# Nanobody variants against galectin-related protein

Target, galectin-related protein: MAGSLVESEALQMGVRRLSSPLTSPVQAEVYFPRLTVPFCGHIKGGMRPGKKILIMGIVNLEPKSFDIRLTCGDSEDPAADIAIELRAEFADKQLLRNACVSGKWGEEESAIPYFPFIADQPFRVEIHCEHPRLRIFVDGHQLFDFYHRVETLSAINTIKINGDLQLTKLG

Starting nanobody, numbered sequentially along the chain: EVQLVESGGGLVQPGGSLTLSCAASGFTISPYVMAWYRQAPGKKRELVAYIFSDGETHYMKSVKGRFTISRDNAKNSVYLQMNSLRAEDTAVYYCAAKAPSSSLSYWGQGTLVTVSS

All structures and binding outcomes here were predicted by a model, and none was measured in an experiment.

1. Ser105→Lys, in the binder's CDR3, was computed to be strongly negative for binding compared with the parent (the best design so far, here the starting one). Ser105 had formed a hydrogen bond with target Gln121. With lysine there, the model could not place the binder reliably, so no new contacts could be read. A long, charged side chain may not have fitted where a small hydroxyl did.

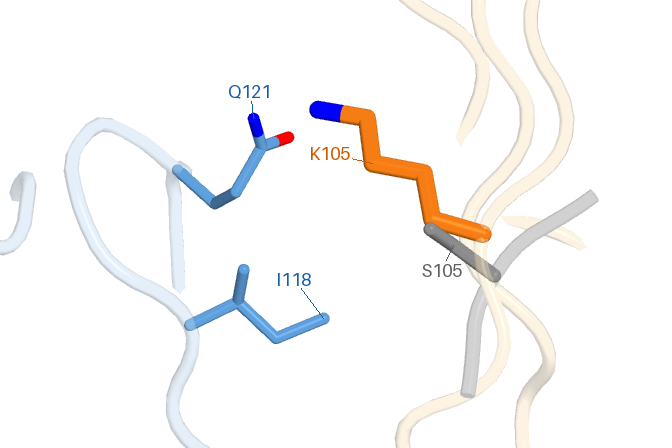
Ser105→Lys beside target Ile118 and Gln121, with the old side chain gray, the new one orange and target residues blue, as in the other close-ups. In every panel, a dashed line is a polar contact in that particular model; the discussion ignores those that don't recur across predictions.

2. Lys98→His, also in CDR3, greatly weakened predicted binding. Lys98 had hydrogen-bonded to the backbone of target Pro116 and Pro122, rested against Ile118 and formed a salt bridge with Asp139. The variant gave no trustworthy complex. Histidine is shorter and mostly uncharged, so it probably could not serve the same partners.

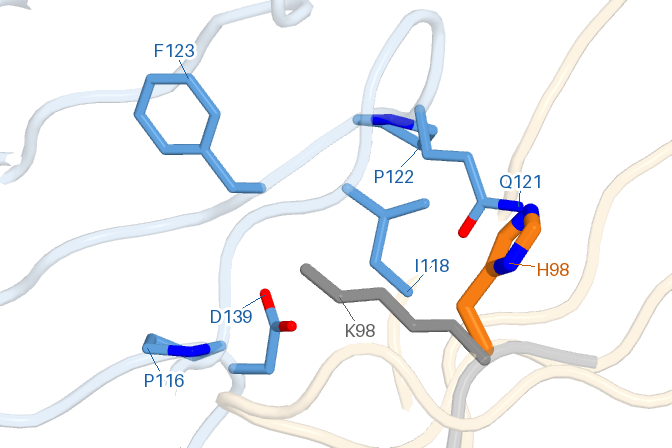
Lys98→His, overlaid on the parent's pose, with target Pro116, Ile118, Gln121, Pro122, Phe123 and Asp139.

3. For Lys98→Arg, the call was that predicted binding went sharply down. Arginine kept the positive charge that had paired with target Asp139, yet the binder's position became uncertain. This suggested that the site also depended on the shape of lysine, whose tip is more compact than arginine's flat guanidinium group.

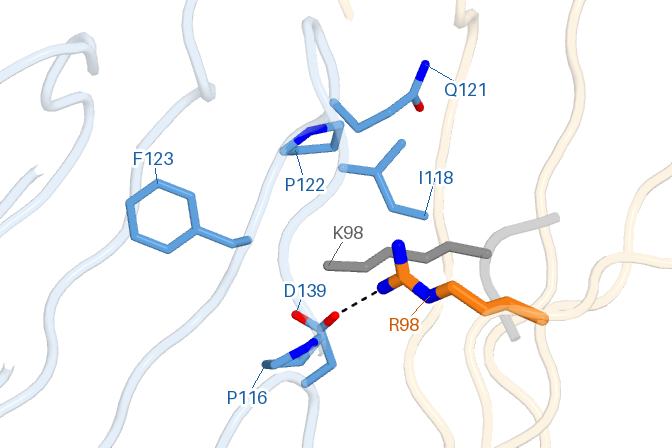
Lys98→Arg among target Pro116, Ile118, Gln121, Pro122, Phe123 and Asp139.

4. The Ser101→Arg variant, altered in CDR3, was expected to bind more strongly than the parent. Serine had only grazed target Tyr114, whereas arginine lay against Tyr114 and His141 and hydrogen-bonded to His141. The binder shifted on the target, and the backbone of its Pro100 lost a hydrogen bond to target Tyr114. The longer reach across the aromatic rings apparently outweighed that loss, and this variant became the parent.

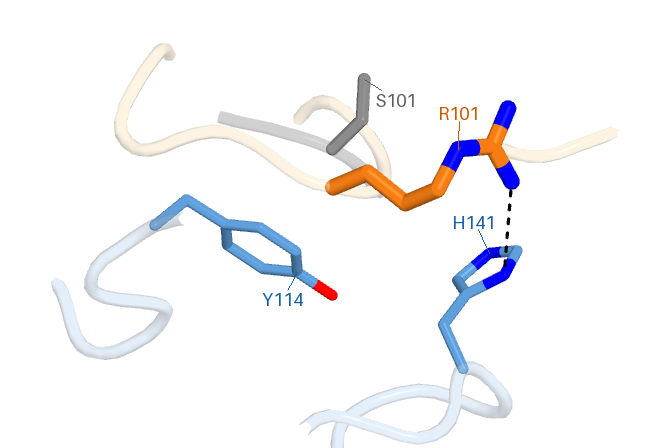
Ser101→Arg with target Tyr114 and His141.

5. The binder with Lys98→Val fell far short of the parent in predicted binding. No dependable arrangement of the two proteins emerged. Valine is short and nonpolar, so it presumably could replace neither lysine's hydrogen bonds to the target backbone nor its salt bridge with target Asp139.

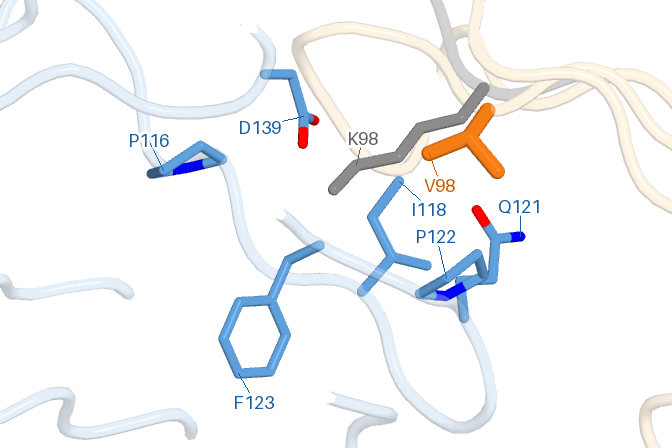
Lys98→Val, overlaid on the parent's pose, with target Pro116, Ile118, Gln121, Pro122, Phe123 and Asp139.

6. According to the model, Phe52→Ile in CDR2 likely diminished binding by a large margin. The phenylalanine ring had packed against target Met56, Phe123 and Arg124, all on strands, and the variant could not be docked with confidence. Isoleucine is also hydrophobic, which suggested that this patch needed the breadth of a flat ring.

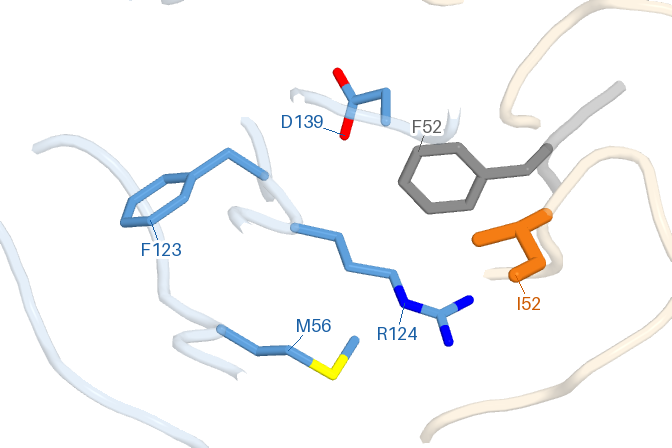
Phe52→Ile with target Met56, Phe123, Arg124 and Asp139.

7. Pro31→Gly, in CDR1, was computed to be positive for binding relative to the parent. Neither residue made lasting contact with the target, but the binder settled differently and its His58 gained packing against target Met56. Trading rigid proline for flexible glycine may have let the loop relax, although the contacts did not establish this. The replacement was carried forward with Arg101.

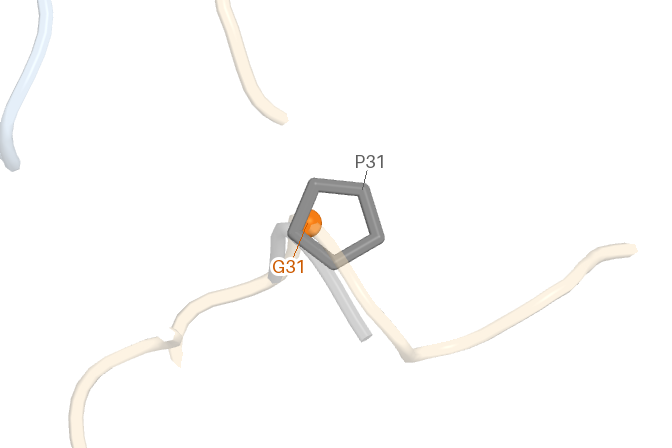
Pro31→Gly, with no target residue near enough to be drawn.

8. Lys98→Tyr severely weakened modelled binding, and the model found no convincing placement for the variant. Tyrosine can donate a hydrogen bond, but it is bulky and neutral. It was probably a poor substitute for a slender, charged side chain that reached both the target backbone and target Asp139.

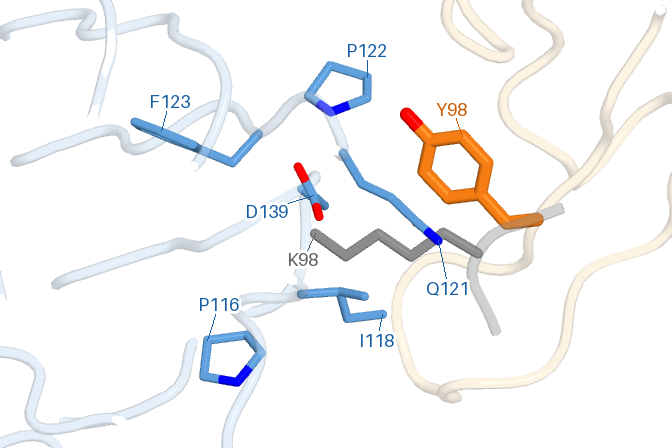
Lys98→Tyr among target Pro116, Ile118, Gln121, Pro122, Phe123 and Asp139.

9. For Thr57→Asp, in CDR2, the prediction was that binding went up. Position 57 had no persistent contact with the target before or after. Elsewhere, binder Tyr50 lost its packing against target Met56, and binder His58 its packing against target Thr168, so the contacts did not explain the gain. Asp57 joined Gly31 and Arg101 in the parent.

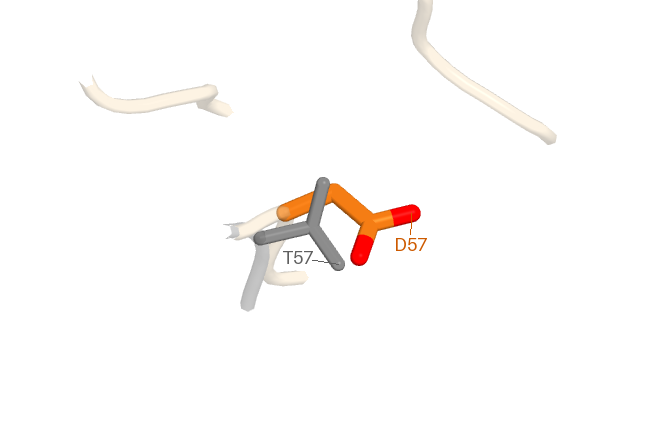
Thr57→Asp, with no target residue close enough to appear.

10. The Glu56→Leu variant, altered in CDR2, was expected to bind about as well as the parent. Glutamate had packed against target Met56 and formed salt bridges with Arg124 and Lys169, while leucine only leaned on Arg124. Binder Tyr50 and His58 regained their contacts with target Met56 and Thr168, respectively. That packing may have compensated, or the salt bridges may have been worth little, as is common near solvent. The parent kept Glu56.

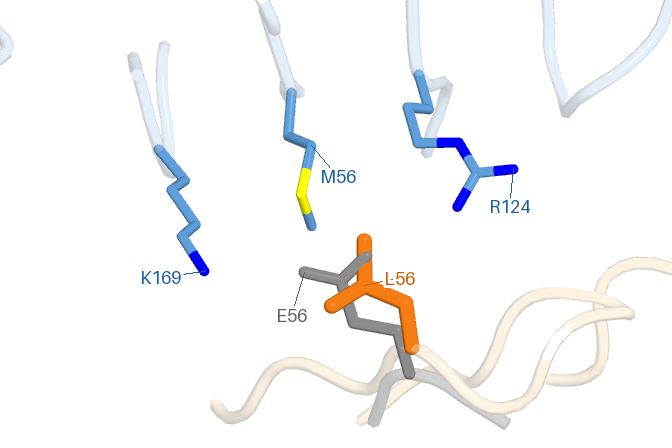
Glu56→Leu with target Met56, Arg124 and Lys169.

11. The binder with Ser103→Val, in CDR3, was predicted to underperform the parent by a wide margin. Serine had hydrogen-bonded to the backbone of target Phe115, whereas valine, which has no hydroxyl, merely brushed Phe115 and Ile118. Binder Tyr50 gained packing against target Ile58, but this apparently did not make up for the missing hydrogen bond.

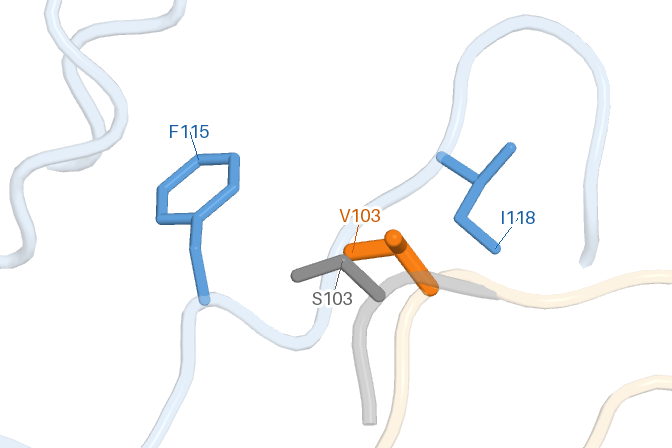
Ser103→Val with target Phe115 and Ile118.

12. By the model's account, Arg101→Ile likely reduced binding a great deal. Arginine had covered target Tyr114 and His141, and isoleucine kept only His141. The backbone hydrogen bond from binder Pro100 to target Tyr114 returned without rescuing the variant. As in round 4, arginine's reach seemed to matter more than that bond.

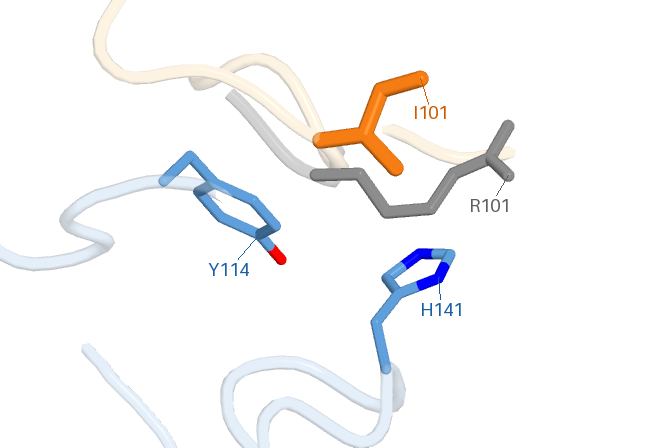
Arg101→Ile with target Tyr114 and His141.

13. Phe52→Ser was computed to be heavily negative for binding against the parent. The modelled complex was too uncertain to interpret. A small polar residue presumably left target Met56, Phe123 and Arg124 uncovered, consistent with the preference for a ring inferred in round 6.

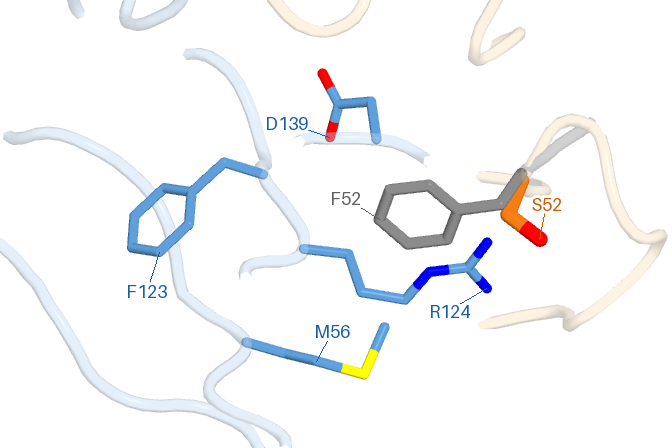
Phe52→Ser, overlaid on the parent's pose, with target Met56, Phe123, Arg124 and Asp139.

14. Arg101→Val weakened predicted binding, though less than isoleucine had. Like arginine, valine packed against target Tyr114 and His141, and binder Pro100 again recovered its backbone hydrogen bond to target Tyr114. Keeping side-chain contact with the tyrosine may have softened the loss. The contacts alone did not show why arginine was still preferred, but its length or polar tip could have contributed.

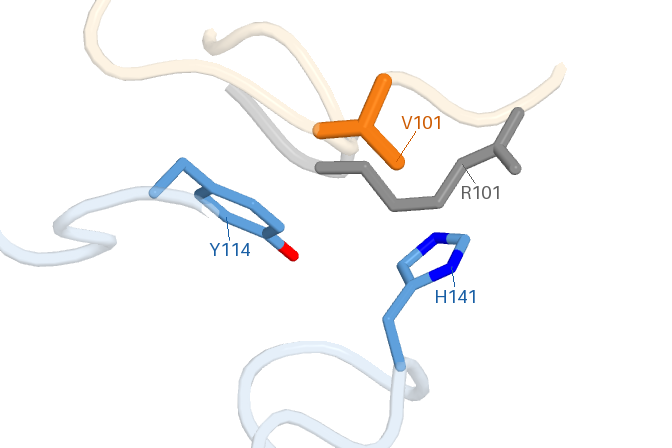
Arg101→Val with target Tyr114 and His141.

15. For Ser102→Thr, in CDR3, the model's call was that binding went down. Serine and threonine alike only skimmed target Tyr114, Phe115 and Pro116, so the contacts offered no explanation. The added methyl group may have disturbed the shape of the loop.

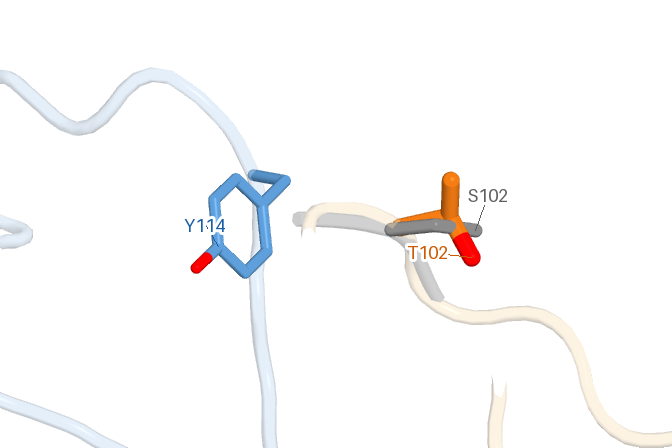
Ser102→Thr with target Tyr114.

16. The Lys98→Arg variant, now made in the parent carrying Gly31, Asp57 and Arg101, was expected to bind far more weakly than that parent. Unlike in round 3, its contacts could be read. Arginine retained the packing against target Ile118, the salt bridge with Asp139 and the hydrogen bond to the Pro122 backbone, and it added a hydrogen bond to Gln121. However, the bond to the target Pro116 backbone disappeared, as did the one from binder Ser103 to the target Phe115 backbone. The larger group probably disrupted the fit of CDR3 along this target loop.

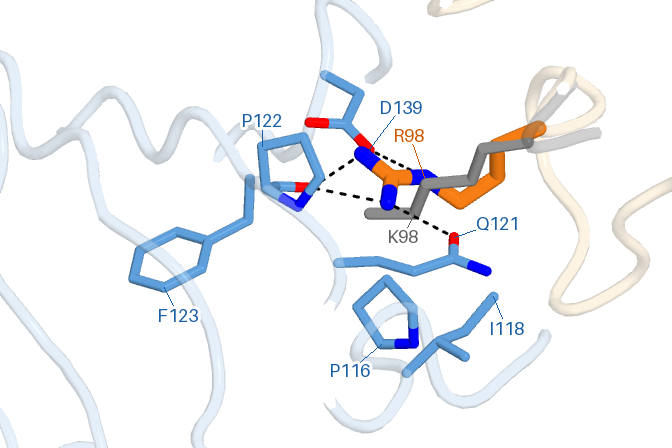
Lys98→Arg in the later parent, with target Pro116, Ile118, Gln121, Pro122, Phe123 and Asp139.

The best design overall was the parent established in round 9, Pro31→Gly + Thr57→Asp + Ser101→Arg. Its predicted binding was far better than that of the starting nanobody, and its interface was modelled with confidence.

Final nanobody: EVQLVESGGGLVQPGGSLTLSCAASGFTISGYVMAWYRQAPGKKRELVAYIFSDGEDHYMKSVKGRFTISRDNAKNSVYLQMNSLRAEDTAVYYCAAKAPRSSLSYWGQGTLVTVSS

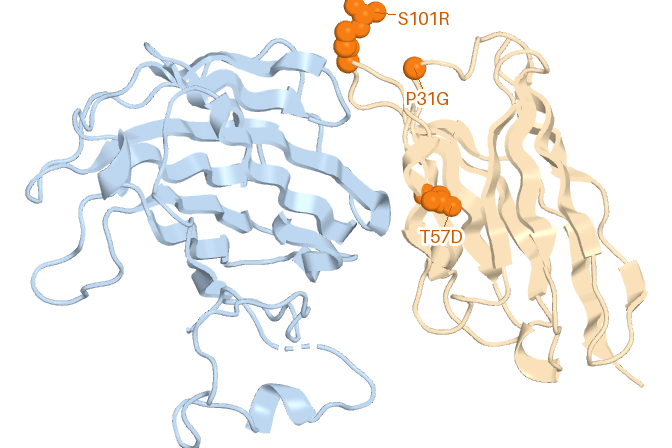
The whole final complex, with the target pale blue, the binder pale orange and the side chains that differ from the start shown as orange spheres.

The predictions favored a binder anchored by Lys98 in CDR3 and Phe52 in CDR2. Position 98 called for lysine, which reached target Asp139 and the backbone of Pro116 and Pro122; histidine, valine, tyrosine and even arginine all fared far worse. At position 52, an aromatic ring over target Met56, Phe123 and Arg124 was strongly preferred to isoleucine or serine. Along the rest of CDR3, the model favored a long arginine at 101 against target Tyr114 and His141, and small serines at 103 and 105 for hydrogen bonds to the target Phe115 backbone and Gln121.

Away from direct contact, glycine at binder position 31 and aspartate at 57 each improved predicted binding for uncertain reasons, while position 56 tolerated leucine despite losing its salt bridges. Binder framework residues Tyr37, Leu47 and Met60 also met the target but were never varied. The predictions argued against replacing the binder's Lys98 or Phe52, putting a branched hydrophobic residue at 101, or enlarging the serines at 102, 103 and 105.